# Editing a minibinder against a Pseudomonadota transporter

The target is a transporter from Pseudomonadota, possibly just one domain of it.

Target sequence: MTEKAANTSATQKASPTAKDPMHGMTLEMILIQLEQQFGWEELGRRIKIKCFTDNPSVASSLKFLRRTPWARQKVEALYIRSQRSPRKA

Starting binder sequence: GPLPFDLEELFEEAAARGFAVQEEPLKDLDDNEAVPALYEENGKLYILVVKKKKGEPPTIEGREEVKSLEDFKEKADKFIALYEELKKKYGLQ

Structure prediction before any mutation:
């Protein structure tokens, strides 16, 4: 069993009716998709953090975002907005 | 007094300059790393640099209270300079 006395944060709320567009997405996956969609230059314009403008990489950005919940929330919010497609299929 | 300034603007300025922003100093630093940061404690905001040398516990190398966005801007260059000095002195990342 992976559960310990010092159990990590509460398990992610995976709901059968979840409407959360981030459901099942790790921060790393979110970063990869945002970089694919916008590129580092545009990401740095939208979210003004040094790790997006100064030698950017997924690895360095992930490290900073894990340390900076405020910045992580900005990244997650941008991802959620990007899921609302302007086109209809 | 309490934090009467706009934390959103302050955190944006700090992150743009590479400061980590969280509720307490980083505890799980990589070996041979220095990190400039802000943290909140008991209704106060602090600017600091944390250092971790391989085989040694992490240490706080400087710490001052930040009382406003203007105060942060006045102190930020000093703490970036400290961070850069520590990287050079100890061969850190």
């Amino acid at each position: 069993m992976t559960e310990k006395a010092a159990n990590t944060s509460a398990t992610q709320k995976a709901s059968p009716t979840a409407k959360d567009p981030m459901h099942g997405m790790t921060l790393e996956m979110i970063l990869i998709q945002l970089e694919q969609q916008f590129g580092w230059e545009e990401l740095g314009r939208r979210i003004k953090i040094k790790c997006f403008t100064d030698n950017p990489s997924v690895a360095s950005s992930l490290k900073f975002l894990r340390r900076t919940p405020w910045a992580r929330q900005k990244v997650e919010a941008l991802y959620i907005r990007s899921q609302r497609s302007p086109r209809k299929a | 007094g309490p934090l009467p300034f706009d934390l959103e603007e302050l955190f944006e300025e700090a992150a743009a300059r590479g400061f980590a922003v969280q509720e307490e100093p980083l505890k799980d630093l990589d070996d041979n790393e220095a990190v400039p940061a802000l943290y909140e404690e008991n209704g106060k905001l602090y600017i600091l640099v944390v250092k971790k040398k391989k085989g040694e516990p992490p240490t706080i190398e400087g710490r001052e209270e930040v009382k406003s966005l203007e105060d942060f801007k006045e102190k930020a260059d000093k703490f970036i300079a400290l961070y850069e000095e520590l990287k050079k002195k100890y061969g850190l990342q």

All structures and binding outcomes here are computed predictions, with no experimental measurement behind them.

1. The first edit is Gly18Met, at a binder loop glycine that grazes target Lys50 and Phe64. Swapping it in is predicted to leave a far weaker binder, so the starting design remains the incumbent, the best so far. The methionine rests against target Lys50, but the loop may need glycine's small size or backbone freedom more than this contact.

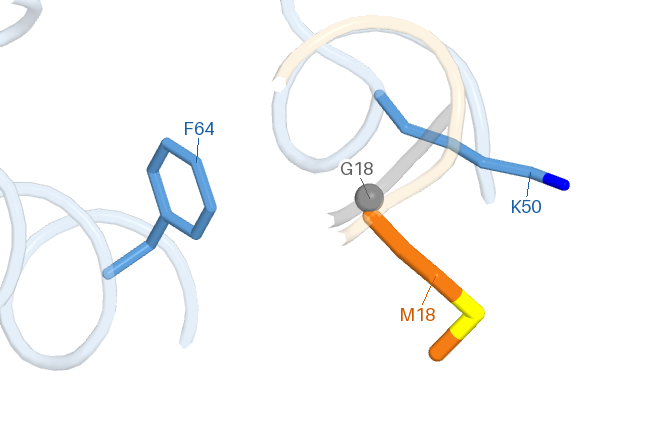
Gly18Met beside target Lys50 and Phe64, with the old side chain gray, the new one orange and target residues blue. The close-ups each come from a single predicted structure, whose polar contacts are dashed; only those that persist from model to model count as bonds in the text.

2. Next comes Phe11Tyr/Ala15Val/Lys27Pro. In the binder's first helix, Phe11 lies against target Trp70, while Ala15 touches target Ile49 and Phe64 and shares a backbone hydrogen bond with Lys50. Binder Lys27, in a loop, has no steady contact. Against the incumbent, the variant is predicted to be stronger, and it takes over. Tyr11 and Val15 keep the old contacts, and Val15 also reaches target Trp70. Fuller hydrophobic packing may explain the gain, though no edit is tested alone.

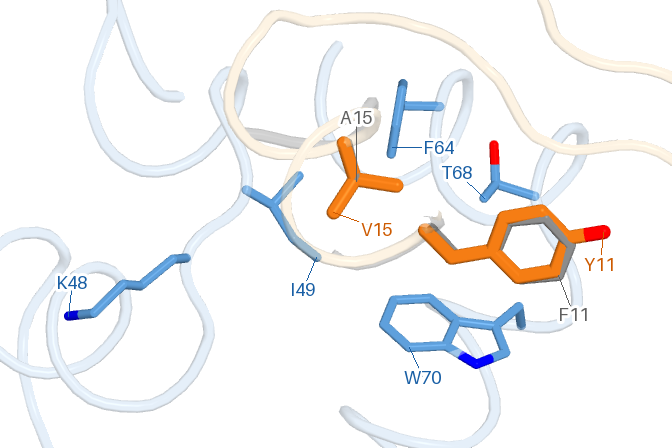
Ala15Val and Phe11Tyr with target Ile49, Phe64 and Trp70.

3. Asp30Glu lengthens a binder loop residue that forms a salt bridge with target Lys63. Predicted binding holds about steady, and the incumbent stays. Glutamate keeps the bridge and adds packing against the lysine, suggesting that charge matters more here than length.

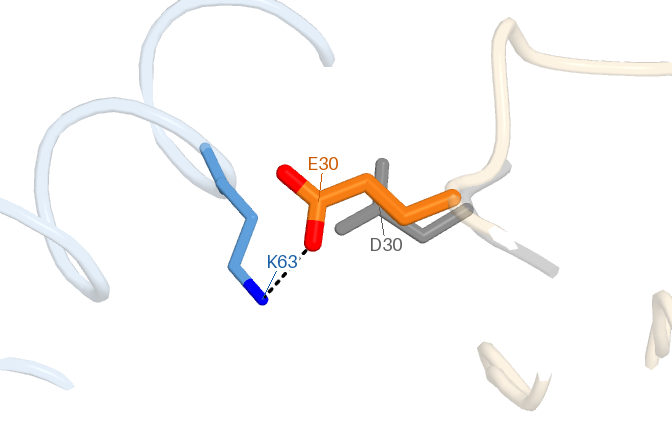
Asp30Glu beside target Lys63.

4. Val21Ile alters a binder loop residue that meets target Thr68 through packing and a backbone hydrogen bond. From what the model says, the edit likely enhances binding, and it joins the incumbent. Isoleucine keeps both interactions and also touches target Trp70, so its extra carbon probably fills spare room.

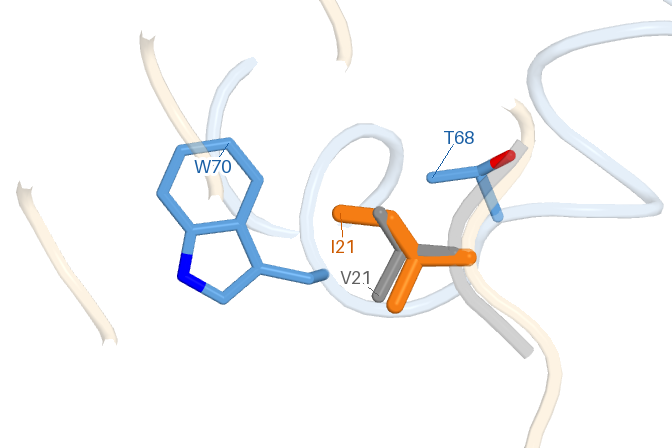
Val21Ile with target Thr68 and Trp70.

5. This step tries Ala20Leu/Leu29Tyr/Glu33Gln. Binder loop residues Ala20 and Leu29 brush target Arg67, the alanine also grazing Phe64 and Thr68. Glu33, on the binder's first strand, forms salt bridges with target Lys63 and Arg67. These swaps are expected to leave a much weaker binder and are dropped. The variant cannot be placed reliably on the target; lost charge or added bulk could be responsible.

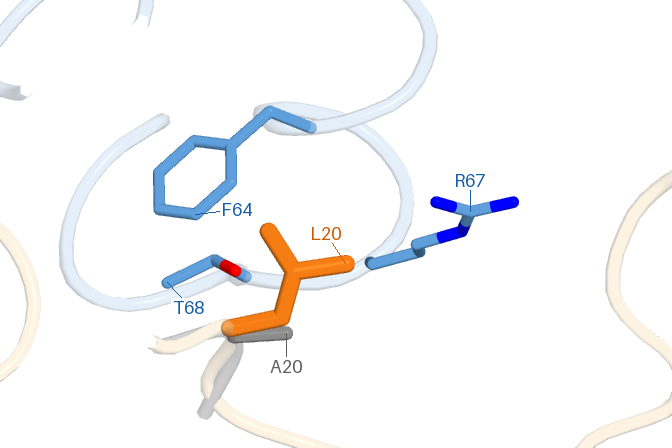
Ala20Leu laid onto the earlier pose, near target Phe64, Arg67 and Thr68.

6. Val15Ala/Gly18Asn/Lys54Glu changes the binder valine contacting target Ile49, Phe64 and Trp70, the glycine near target Lys50, and a loop lysine with no steady contact. Versus the incumbent, modelled binding is far weaker. Ala15 keeps its backbone bond and target Ile49 but loses both aromatic partners, while Asn18 leans on target Lys50. Thinner packing and the loss of glycine may both contribute.

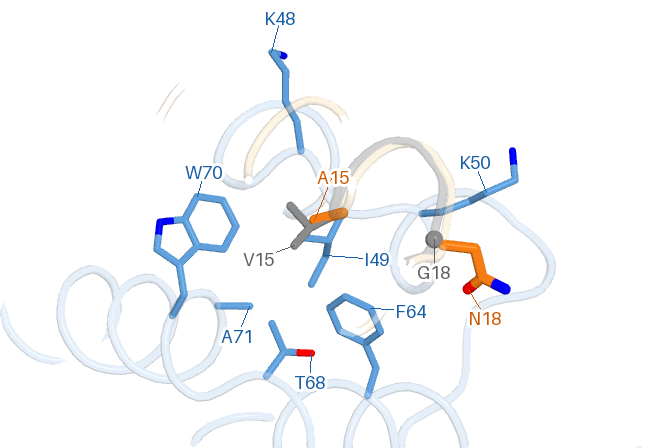
Val15Ala and Gly18Asn with target Ile49, Lys50, Phe64 and Trp70.

7. Glu8Asp/Val15Met/Asp28Glu revisits that valine along with two binder acids. Helical Glu8 lies against target Trp70, hydrogen-bonds to it and forms a salt bridge with Lys74; loop residue Asp28 grazes target Arg67. Predicted binding deteriorates sharply versus the incumbent. Asp8 loses both polar interactions, and Glu28 still only grazes. Met15 adds target Thr68, Ala71 and Lys74, binder Glu12 takes over the Lys74 bridge, and binder Val35 meets target Arg67. More contacts need not mean a better fit: methionine may crowd the site, and aspartate may be too short.

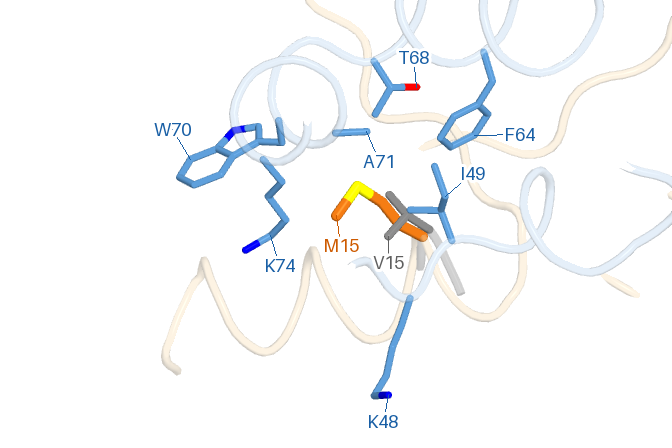
Val15Met among target Ile49, Phe64, Thr68, Trp70, Ala71 and Lys74.

8. Glu40Gln neutralizes a residue on the binder's first strand that has no lasting target contact. The model suggests it likely has no real effect on binding, so the incumbent stays. Glutamine finds no partner either, which probably explains the tolerance.

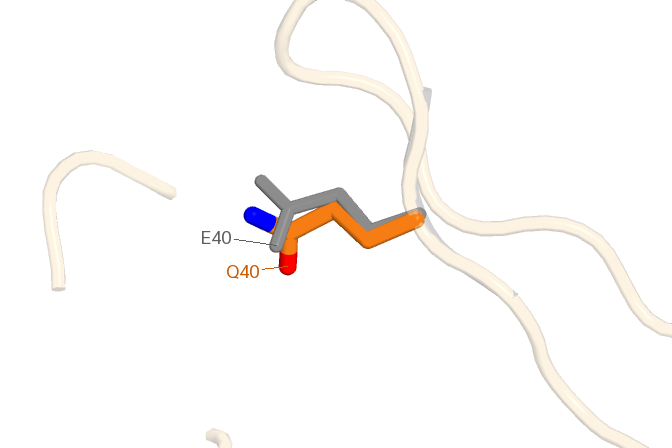
Glu40Gln, with no target residue close enough to draw.

9. Val15Ile/Ile21Phe/Glu33Arg edits the binder residues facing the target's Ile49/Phe64/Trp70 patch, its Thr68, and its Lys63/Arg67 pair, respectively. Swapping these in is predicted to leave a far weaker binder than the incumbent. No dependable bound arrangement emerges. Arginine would face two positive side chains, and the larger hydrophobic residues may not fit.

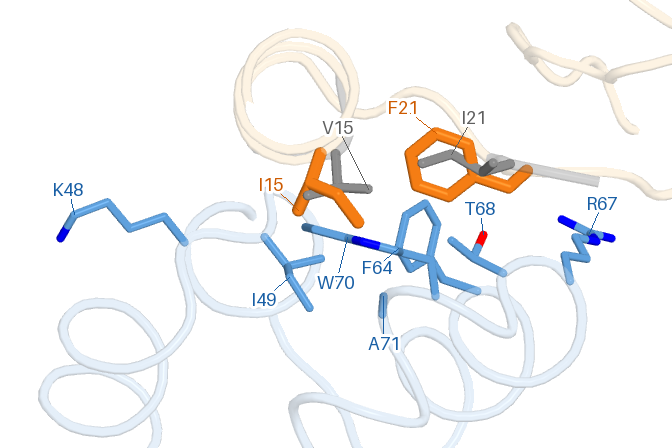
Val15Ile and Ile21Phe laid onto the earlier pose, near target Ile49, Phe64, Thr68 and Trp70.

10. Glu12Val replaces a binder helix residue lying against target Trp70. Compared with the incumbent, predicted binding is far weaker. The complex is too uncertain to read contacts from. Short, branched valine may cover the tryptophan ring less well, and it is generally less suited to a helix.

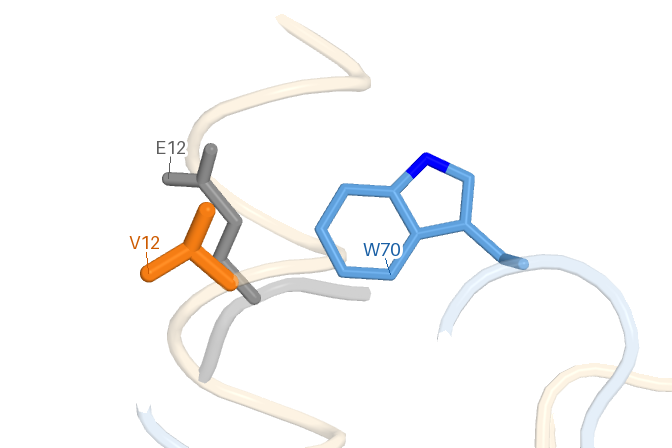
Glu12Val beside target Trp70.

11. Glu33Val changes only the binder's salt-bridge partner for target Lys63 and Arg67. Computed binding deteriorates steeply versus the incumbent. The model finds no convincing placement. This lone edit shows that the position matters, and the variants carrying glutamine or arginine there also fit a need for negative charge.

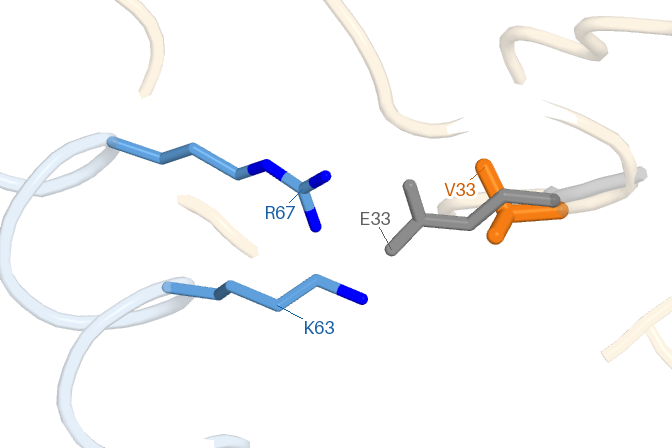
Glu33Val laid onto the earlier pose, beside target Lys63 and Arg67.

12. Glu8Asp/Tyr11Leu/Glu12Asp shrinks three binder helix residues that surround target Trp70. According to the model, this likely diminishes binding greatly, and the incumbent stands. All three still touch the ring, but the hydrogen bond to it and the bridge to target Lys74 pass from position 8 to Asp12. Binder Ile21 loses its backbone bond to target Thr68, hinting that shorter side chains shift how the binder sits.

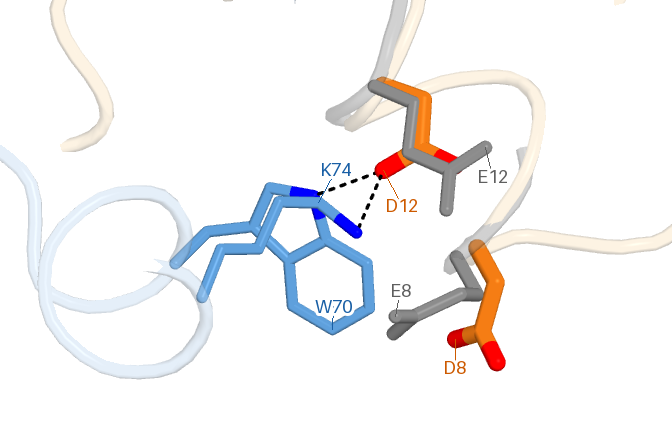
Glu8Asp and Glu12Asp near target Trp70 and Lys74, with the old binder laid onto the new pose.

13. In Arg17Asp/Gln22Pro/Pro36Lys, the binder's helical Arg17 grazes target Lys50, loop residue Gln22 grazes target Arg67, and strand residue Pro36 has no steady contact. The swaps are predicted to leave a stronger binder, which becomes the incumbent. Contacts at these positions are unchanged and do not explain the gain. Proline might stiffen the loop, or aspartate might suit the nearby positive charge, but neither is tested alone.

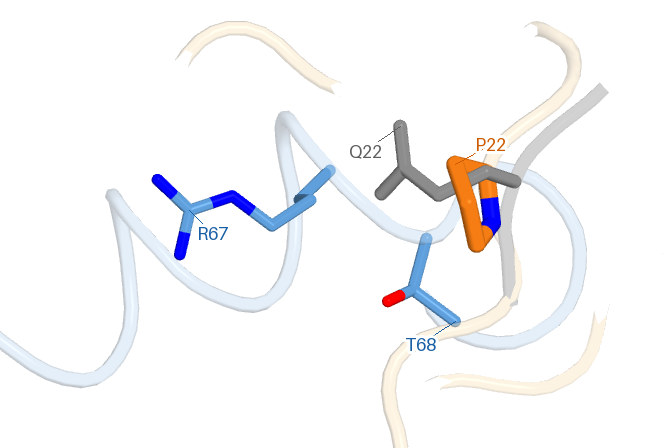
Gln22Pro near target Arg67 and Thr68.

14. Ile21Val/Glu23Leu/Asp28Ala falls within a binder loop. In the new incumbent, Ile21 holds target Thr68, Glu23 rests on target Pro69, and Asp28 has a backbone hydrogen bond with target Arg67. Against that design, the variant is predicted to be much weaker. It has no reliable bound structure. Undoing step 4 may cost packing, and removing two acids may reduce attraction to this basic surface.

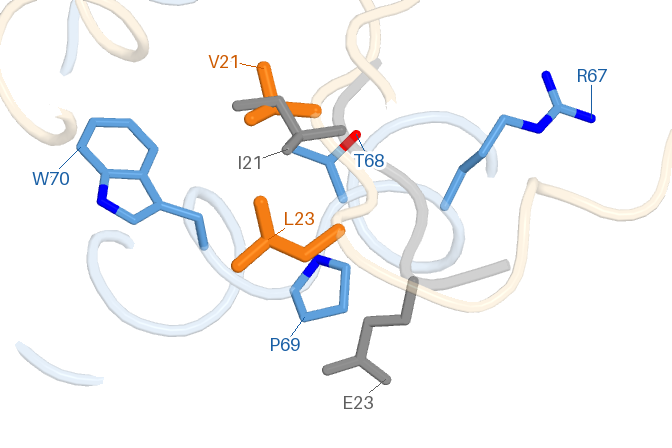
Ile21Val and Glu23Leu laid onto the earlier pose, near target Arg67, Thr68, Pro69 and Trp70.

15. Ala16Val/Glu23Ile/Leu29Lys changes a binder helix alanine that skims target Lys48, Ile49 and Lys50, the glutamate on target Pro69, and the leucine brushing target Arg67. Modelled binding falls far below the incumbent's. With no trustworthy placement, the cause stays open: valine may crowd the helix's contact face, while the other edits make the loop less negative.

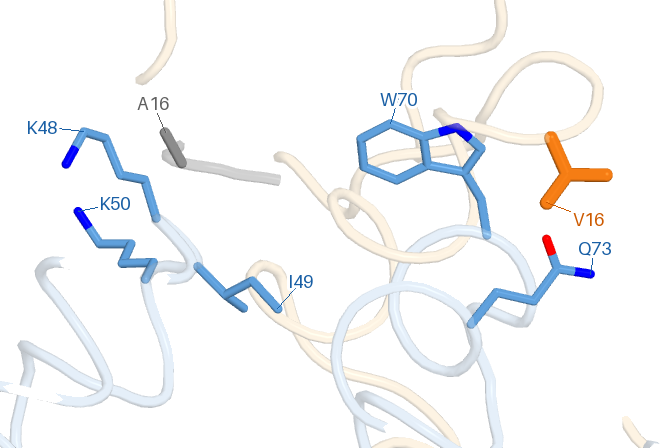
Ala16Val laid onto the earlier pose, near target Lys48, Ile49 and Lys50.

16. Ile21Tyr/Asp28Trp/Glu33Arg replaces the binder residues hydrogen-bonded to target Thr68 and Arg67, plus the acid bridging target Lys63 and Arg67. From what the model says, binding likely diminishes greatly, and the edits are dropped. The bound position is unresolved. Charge reversal is again a suspect, as are two bulky rings in the loop.

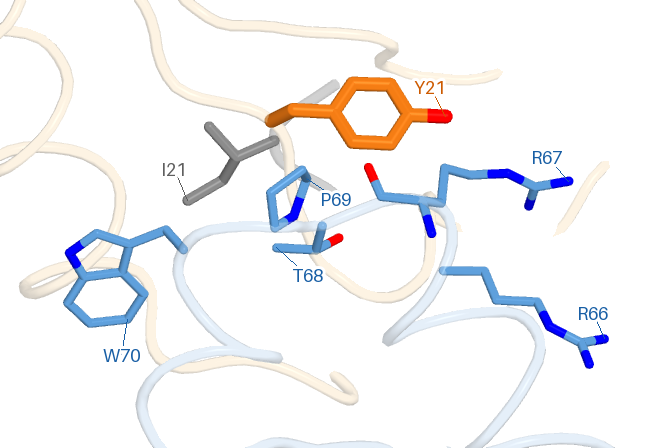
Ile21Tyr laid onto the earlier pose, near target Arg67, Thr68, Pro69 and Trp70.

17. Gly18Asp/Ile21Phe/Pro22Tyr alters the binder glycine near target Lys50 and Phe64, the isoleucine on target Thr68, and the proline skimming target Arg67. Swapping these in is expected to leave a far weaker binder than the incumbent. No clear complex is predicted. The result echoes earlier variants that replace Gly18 or put a ring at position 21, without separating those effects.

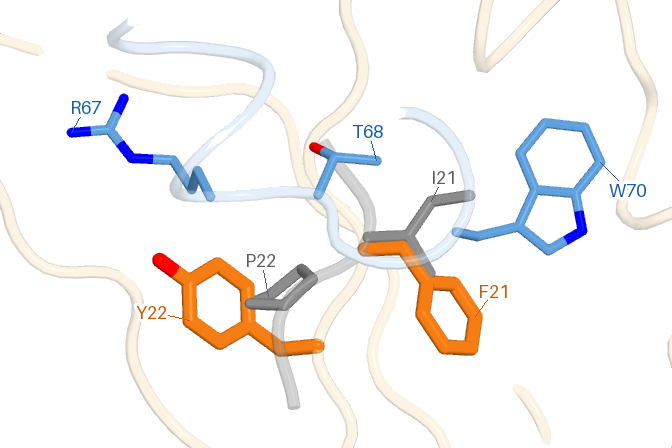
Ile21Phe and Pro22Tyr laid onto the earlier pose, near target Arg67, Thr68 and Trp70.

18. Glu12Asp/Ile21Glu/Pro22Arg edits binder residues that touch target Trp70, Thr68 and, lightly, Arg67. Relative to the incumbent, computed binding is far weaker. The model cannot seat the variant with confidence. Plausible costs include shorter reach at position 12, a charge in place of hydrophobic packing at 21, and an arginine near the target's own.

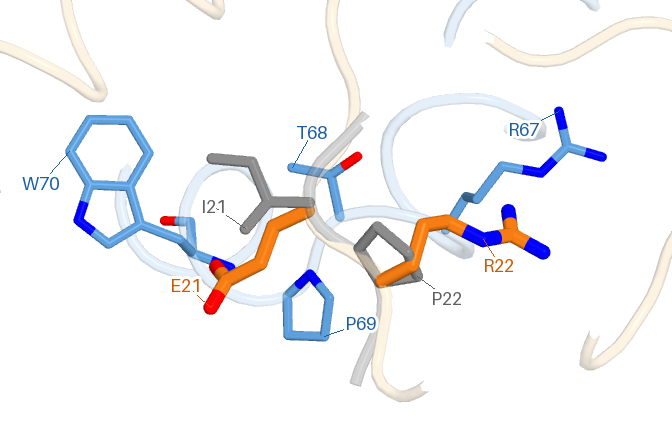
Ile21Glu and Pro22Arg laid onto the earlier pose, near target Arg67, Thr68, Pro69 and Trp70.

The best design is the incumbent from step 13, carrying Phe11Tyr/Ala15Val/Arg17Asp/Val21Ile/Gln22Pro/Lys27Pro/Pro36Lys. It is predicted to bind far better than the start, through a confidently modelled interface.

Final binder sequence: GPLPFDLEELYEEAVADGFAIPEEPLPDLDDNEAVKALYEENGKLYILVVKKKKGEPPTIEGREEVKSLEDFKEKADKFIALYEELKKKYGLQ

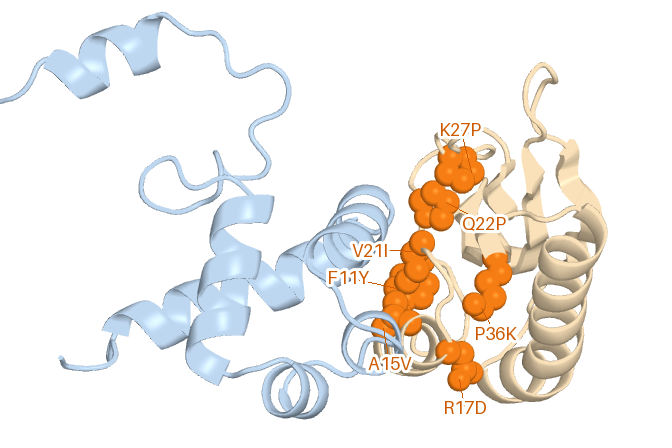
The whole final complex, with the target pale blue, the binder pale orange and side chains that differ from the start as orange spheres.

The predictions favor a binder that fits snugly around target Trp70 and offers acids to the nearby basic residues. On the binder's helix, that means glutamate at 8 to reach target Trp70 and Lys74, with an aromatic residue at 11 and glutamate at 12 against the tryptophan. Valine is favored at 15, where it meets target Ile49, Phe64 and Trp70 while its backbone bonds to Lys50. In the following loop, glycine is favored at 18 and isoleucine at 21, the latter on target Thr68.

They also favor binder Glu33 facing target Lys63 and Arg67, and either acid at 30 for Lys63. In the final model, binder Ala20, Pro27, Asp28 and Val35 further engage target Arg67, and binder Glu23 covers target Pro69. The clearest edits to avoid, each tested alone, are Gly18Met, Glu12Val and Glu33Val. Combined edits also argue, less directly, against shortening the helix's interface glutamates, resizing Val15, putting a ring or charge at 21, and stripping acids from the loop.